Substitutions in a minibinder against SdhE

The target is the FAD assembly factor SdhE from Rhodospirillales.

Target sequence: MDEFRKRLLYKASHRGMKEADRLIGDFALARIGTLSESQLTSFDLLLDESDNDLLKWIMEREEVPEWVDSNLITEIINFNKEQ

Starting binder sequence: SEEERKAKLFAELDKEFDALLAEGKELIAQLKENAGDPAKVKKLKKKAGRVLGKMHNTIVAMAANGLNIDEQAAKYRKHKKEFTALIKEIKAAQ

Co-folded model of the target and the binder:
Amino acid sequence: MDEFRKRLLYKASHRGMKEADRLIGDFALARIGTLSESQLTSFDLLLDESDNDLLKWIMEREEVPEWVDSNLITEIINFNKEQ
Amino acid sequence: SEEERKAKLFAELDKEFDALLAEGKELIAQLKENAGDPAKVKKLKKKAGRVLGKMHNTIVAMAANGLNIDEQAAKYRKHKKEFTALIKEIKAAQ
Repeated sequence: MDEFRKRLLYKASHRGMKEADRLIGDFALARIGTLSESQLTSFDLLLDESDNDLLKWIMEREEVPEWVDSNLITEIINFNKEQ
Repeated sequence: SEEERKAKLFAELDKEFDALLAEGKELIAQLKENAGDPAKVKKLKKKAGRVLGKMHNTIVAMAANGLNIDEQAAKYRKHKKEFTALIKEIKAAQ
């Protein structure tokens, strides 16, 4: 696994909020090795968002804003529903 | 050549990105000018969010074509941070 994927996996898994670590970190652990270059870039930008915002979108409590990749959020939602 | 094609595509997407960033900066200025008008803030916030989305998608398109995105990602992150801080400030003043 290249250094970029390793950094993103670490960042996704060490957010400091238990629920975010689980929902986002588990997705990253399963998918980081198979995400396309465009998906990796989108994921990198997504990880800049706050844990509270990410959780609201993943739990479908708020609409995803225009600058957030809604397809990637949907993939995270579907991954966690299948667990 | 492949190198020439990538260089031309980079120039095109970087130009588009910089135009979007300029539009985004103008919308931030308008948000500051209209911070006391909730209806205007709502409209301007939506427009600025869409511009951020276009900047995001330009970066993703660059990466999909194997282009370097470090400069554009840094500009995007700085701009997004300014936008979100401004919205938080406007909301707190209401």

All structures and outcomes here come from computation, not from measurement.

1. Q: How does F10Y, in the binder's first helix, compare with the starting design? A: The two come out about level in the prediction. Neither phenylalanine nor tyrosine keeps a contact with the target, so the added hydroxyl presumably has nothing to act on at the interface. The starting design remains the incumbent, the best design so far.

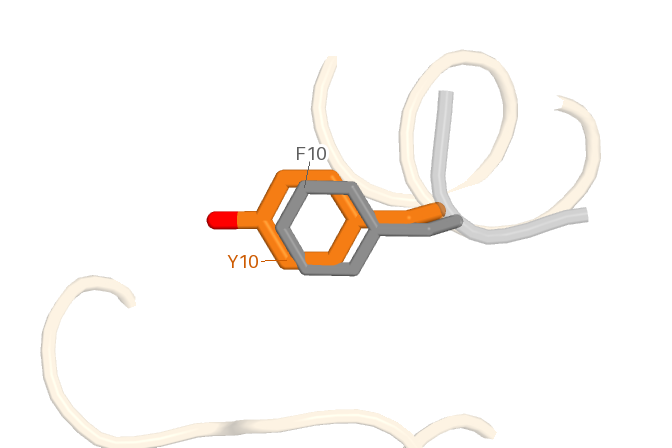
F10Y, with the old side chain gray and the new one orange; target residues, blue in close-ups, are too distant to appear here. Dashes in these pictures mark polar contacts in a single prediction; the text goes by what most predictions agree on, which may be fewer bonds.

2. Q: What does L52R do in the binder's second helix? A: This design is predicted to bind far more weakly and is dropped. Binder L52 rests against target W67, whereas the arginine variant cannot be placed reliably on the target. A long, charged side chain is probably a poor replacement for leucine's hydrophobic fit against the indole ring.

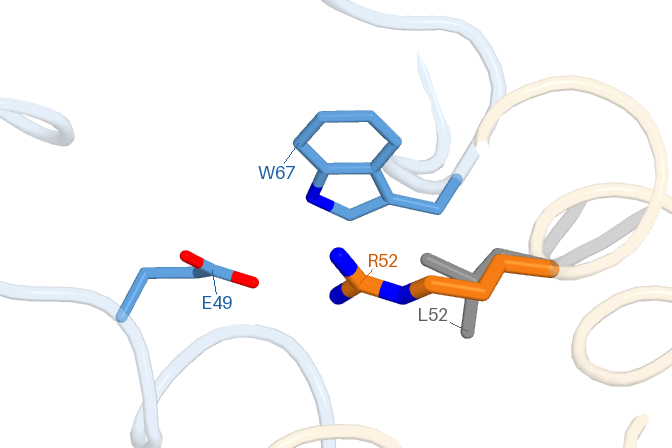
L52R, shown with target E49 and W67.

3. Q: How does I59W, also in the second helix, fare? A: It comes out far behind in the prediction, so I59 stays. The isoleucine only grazes target T41 and L45, yet with tryptophan no dependable binding arrangement emerges. A light contact need not mean spare room, and the large ring may keep the surfaces from meeting.

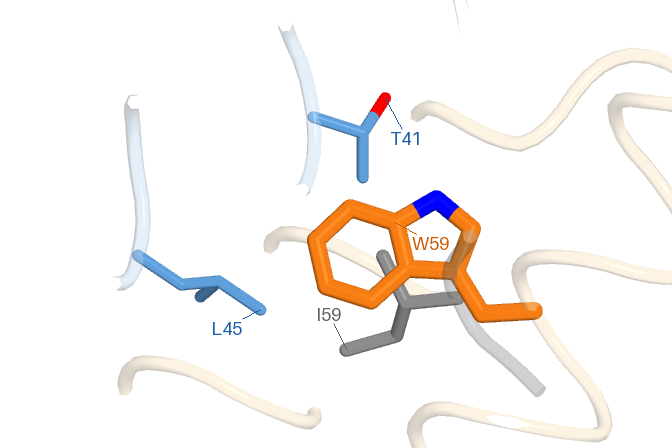
I59W beside target T41 and L45.

4. Q: What follows from T84F in the binder's third helix? A: The design is predicted to bind more tightly and becomes the incumbent. Threonine has no lasting target contact, but phenylalanine lies against target W67. Binder H56 also gains contact with W67, while binder F83 loses it, and binder R77 stops packing against target D48 but keeps their salt bridge. An aromatic ring at position 84 likely covers the tryptophan in a way that short, polar threonine cannot.

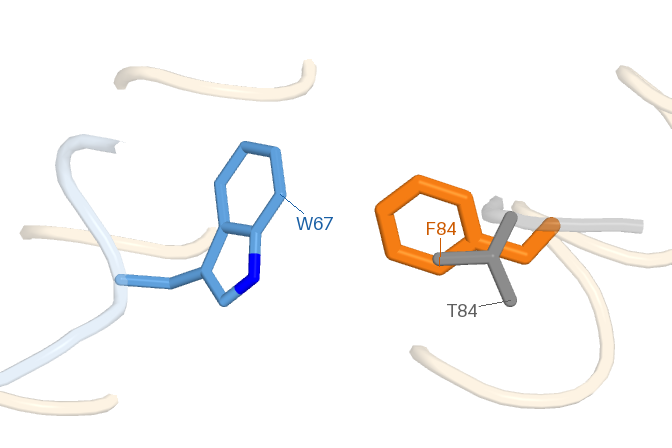
T84F with target W67.

5. Q: With F84 in place, what is the effect of I69T, in a binder loop? A: It comes out ahead in the prediction, and the incumbent now carries T84F and I69T. Isoleucine makes no consistent contact with the target, and threonine only brushes target T41. A smaller, polar residue may suit this loop, but so faint a contact does not explain the gain.

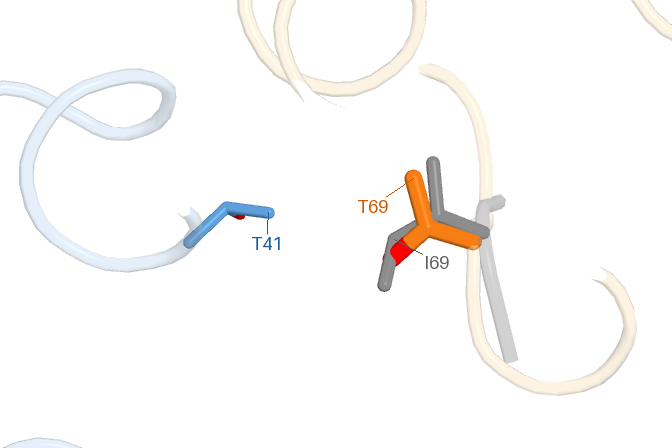
I69T near target T41.

6. Q: What happens when the second-helix substitution L52R is made on this incumbent? A: Predicted binding is far weaker, and leucine is retained. In place of leucine's contact with target W67, the binder adopts a different pose, with its R52 against target R22 and salt-bridged to target D26. Arginine has now upset the original arrangement in both backgrounds, which suggests that a new salt bridge elsewhere is no substitute for leucine's fit.

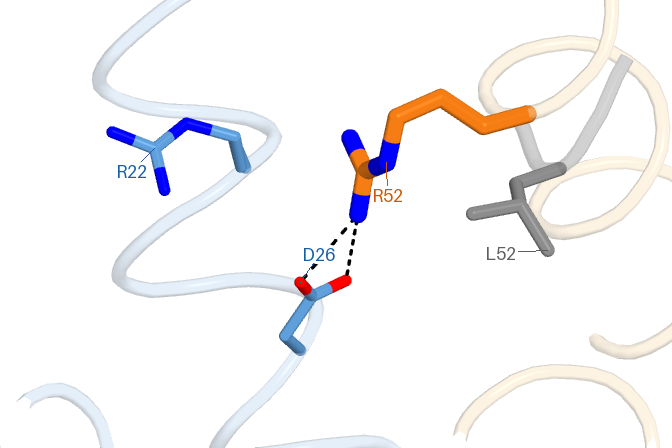
L52R with target R22 and D26, the old binder overlaid on the new pose.

7. Q: Where does G53K, in the second helix, leave the design? A: Behind the incumbent in the prediction, so it is not kept. Glycine makes glancing contact with target E66 and W67. Lysine packs against E66 and binder I59 gains packing with target L45, but binder R50 loses E66 and binder H56 loses W67. The lysine seems to displace useful neighbours, and despite its charge it forms no salt bridge with the glutamate.

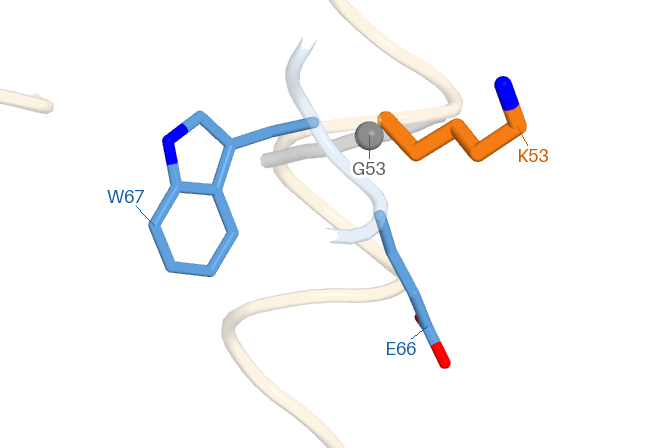
G53K alongside target E66 and W67.

8. Q: How does R50A, in the same helix, compare? A: The design is predicted to bind more weakly and is set aside. Arginine lies along target E66, which alanine hardly reaches. The pose shifts: binder V60 and Y76 leave target S42 and L45, respectively, for target T41, binder I59 meets L45, and binder R77 loses its salt bridge to target D44. The long arginine may help hold the binder in register.

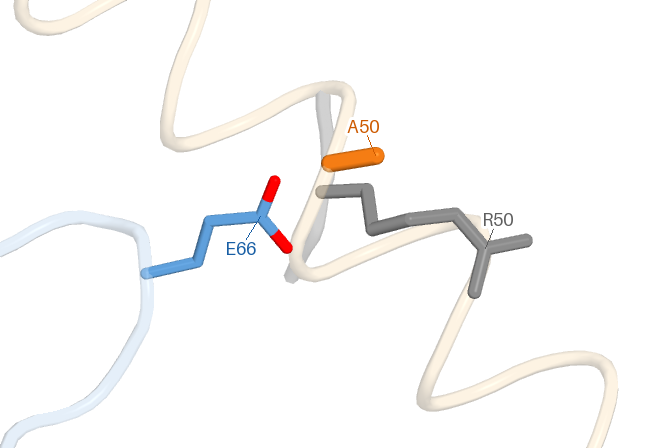
R50A with target E66.

9. Q: What comes of A64I in the second helix? A: It falls far behind in the prediction and is discarded. Alanine just skims target S38, and with isoleucine the model finds no convincing placement for the binder. There is probably too little space beside the target helix for a larger side chain.

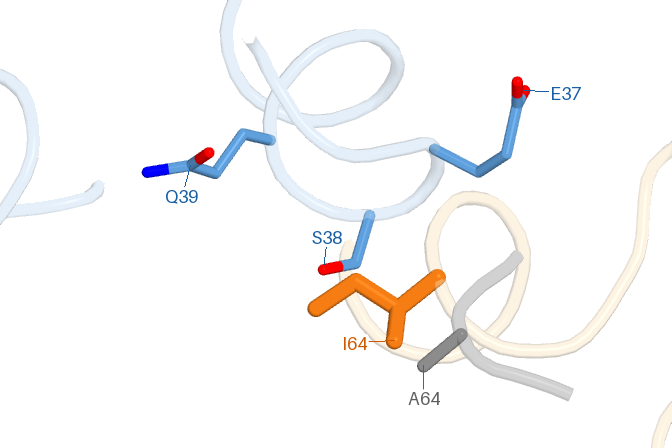
A64I with target E37, S38 and Q39, the variant overlaid on the earlier design's pose.

10. Q: How does the design respond to R77Y in the third helix? A: It is predicted to bind much more weakly, so R77 stays. The arginine forms salt bridges with target D44 and D48, while the tyrosine variant has no well-defined pose. Neutral tyrosine cannot offer the same charge pairing to these acids, a helical turn apart, and that likely removes an anchor.

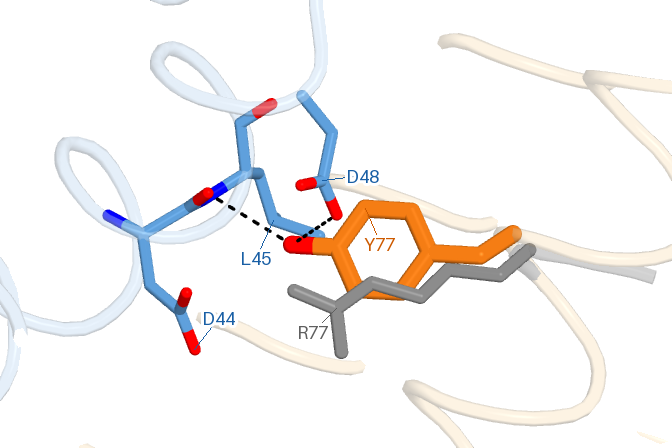
R77Y with target D44, L45 and D48.

11. Q: What is the result of A63H in the second helix? A: The prediction puts it far behind, and the incumbent stands. Alanine sits against target T41, but with histidine the binder's position becomes uncertain. A methyl group appears to suit this close approach, where an imidazole ring would be crowded.

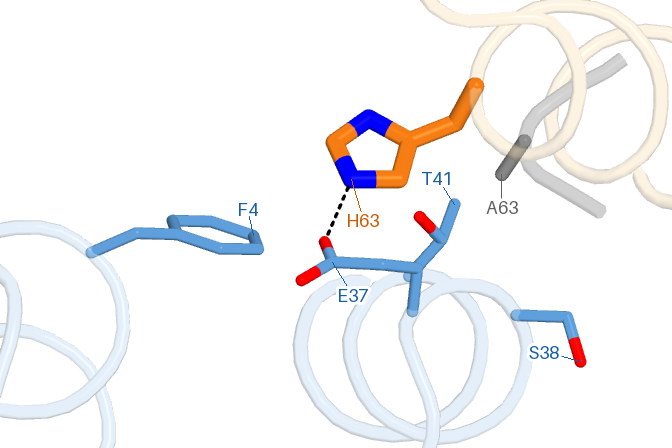
A63H among target F4, E37, S38 and T41.

12. Q: How does A64Y, one residue along, fare? A: Binding is predicted to be far weaker, and alanine is kept. Its light touch on target S38 gives way to a different pose, in which binder Y64 lies against target Y10. With both a branched aliphatic residue and an aromatic one disfavored here, bulk is the likeliest shared cause.

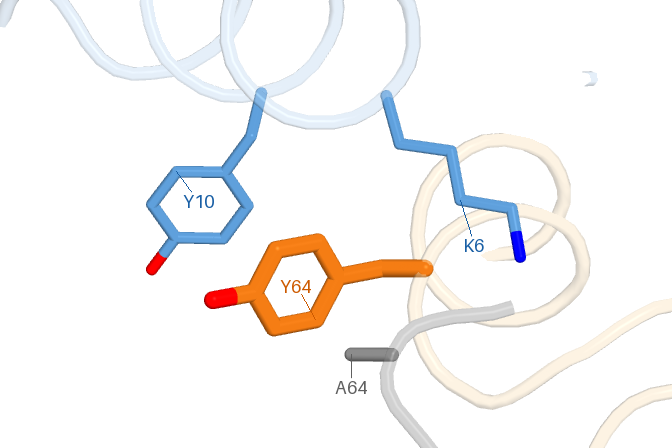
A64Y with target K6 and Y10, the old binder overlaid on the new pose.

13. Q: What does D18N do in the binder's first helix? A: Predicted binding is essentially unchanged, and the incumbent keeps D18. Neither aspartate nor asparagine holds a contact with the target, which may be why removing the negative charge matters so little.

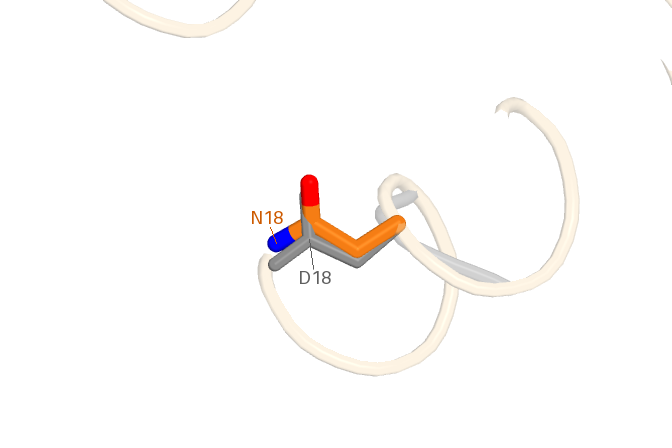
D18N, with no target residue near enough to draw.

14. Q: How does L52I, in the second helix, compare with the incumbent? A: It comes out far behind in the prediction and is not adopted. Both isomers pack against target W67, so the contacts alone do not account for the loss. Taken with the arginine designs, the result suggests that this position needs leucine's particular shape, and that hydrophobicity is not enough.

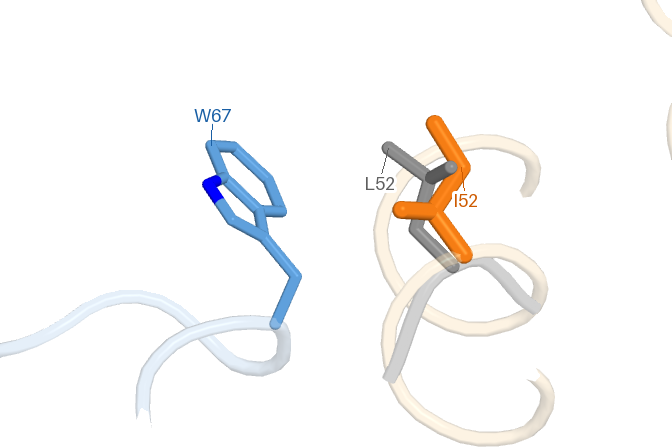
L52I beside target W67.

15. Q: What follows from K80L in the third helix? A: The design is predicted to bind far more weakly, so lysine remains. Its salt bridge to target E49 disappears, and leucine only grazes target L45. In the shifted pose, binder I59 and F84 meet L45 and binder F83 returns to target W67. However, binder V60 loses target S42, binder Y76 loses L45, and binder R77 no longer pairs with target D44. The added hydrophobic packing apparently cannot make up for these losses.

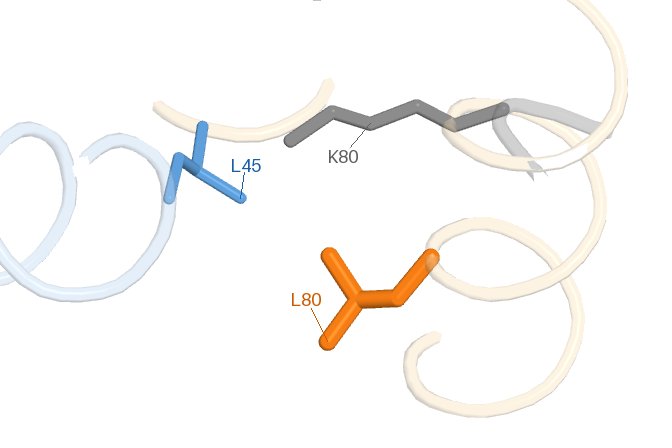
K80L with target L45, the old binder overlaid on the new pose.

16. Q: What is the effect of S1G at the binder's N-terminus? A: The prediction is roughly a tie, and the incumbent is unchanged. Neither serine nor glycine engages the target in any sustained way, so extra flexibility at this end probably has little bearing on the interface.

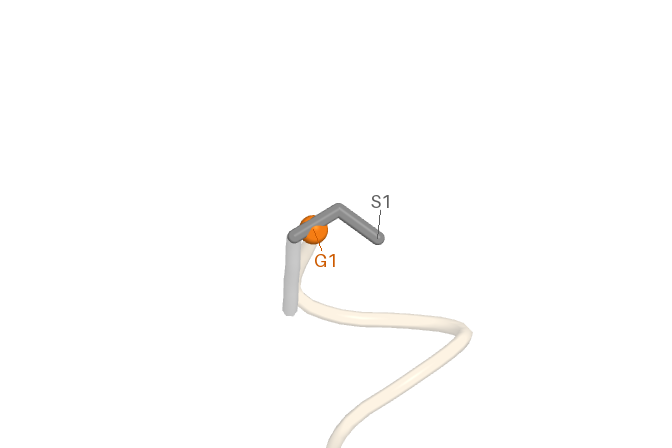
S1G, with no target residue within drawing range.

17. Q: Where does G49Y, in the second helix, place the design? A: It comes out behind in the prediction, and glycine stays. Glycine has only marginal contact with target E66 and W67. Tyrosine packs against W67, but binder R50 loses its contact with E66. As with G53K, a side chain added near this target loop seems to gain its contact at a neighbour's expense.

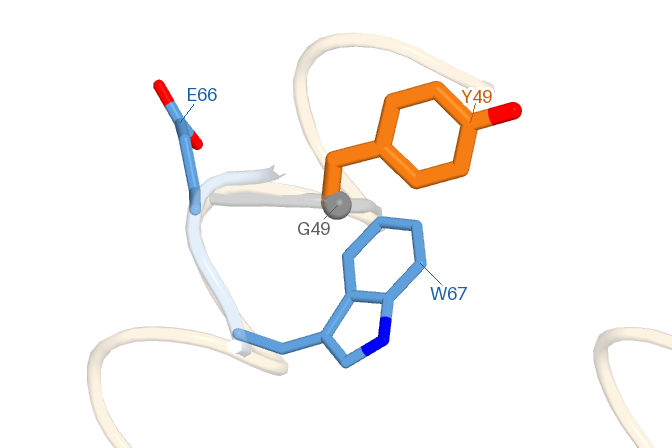
G49Y with target E66 and W67.

18. Q: What happens with V60G in the second helix? A: Much weaker binding is predicted, and the substitution is dropped. Valine nestles against target S38 and S42, whereas glycine merely brushes target T41. As the pose shifts, binder R50 trades packing against target E66 for a backbone hydrogen bond to it. Binder Y76 leaves target L45 and hydrogen-bonds to target D44, binder I59 meets L45, and binder R77 loses its D44 salt bridge. Valine's bulk likely seats the helix, which glycine may also make less stable.

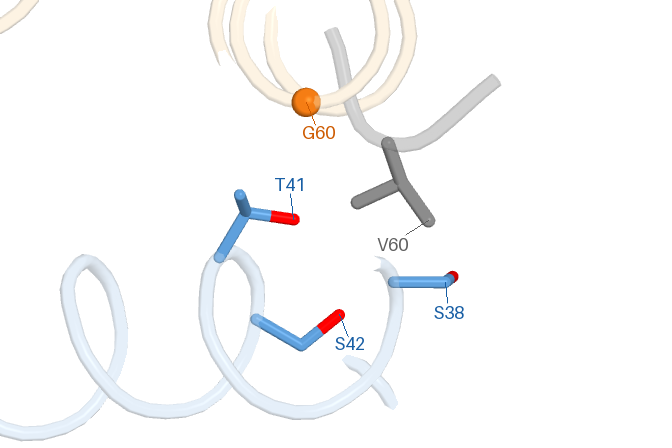
V60G with target S38, T41 and S42.

The best design overall carries T84F and I69T. It comes out far ahead of the starting design in the prediction, and its interface is modelled with confidence.

Final binder sequence: SEEERKAKLFAELDKEFDALLAEGKELIAQLKENAGDPAKVKKLKKKAGRVLGKMHNTIVAMAANGLNTDEQAAKYRKHKKEFFALIKEIKAAQ

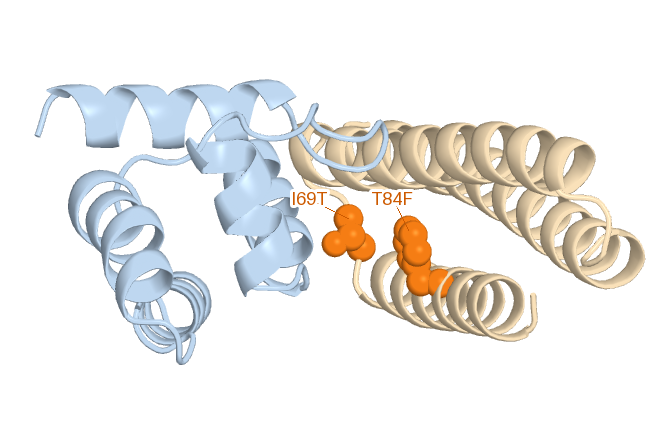
The final complex, with the target pale blue, the binder pale orange and the side chains that differ from the start as orange spheres.

Against this target, the predictions favor a binder whose second and third helices surround target W67 with well-fitted side chains: leucine at 52, histidine at 56 and phenylalanine at 84. In the final model, binder H56 also contacts target L45 and D69. Basic residues are favored opposite the target's acids, with binder R77 bridging to D44 and D48, binder K80 pairing with E49, and binder R50 lying along E66.

Along the target helix, the predictions favor binder V60 against S38 and S42, binder A63 against T41, and the ring of binder Y76 against L45. Threonine is preferred to isoleucine at binder position 69, for reasons the contacts leave open, while the substitutions tried at 1, 10 and 18 make little difference. The predictions argue against adding bulk at binder positions 49, 53, 59, 63 and 64, removing it at 60, replacing the basic residues at 50, 77 and 80 with neutral ones, or exchanging L52 even for isoleucine.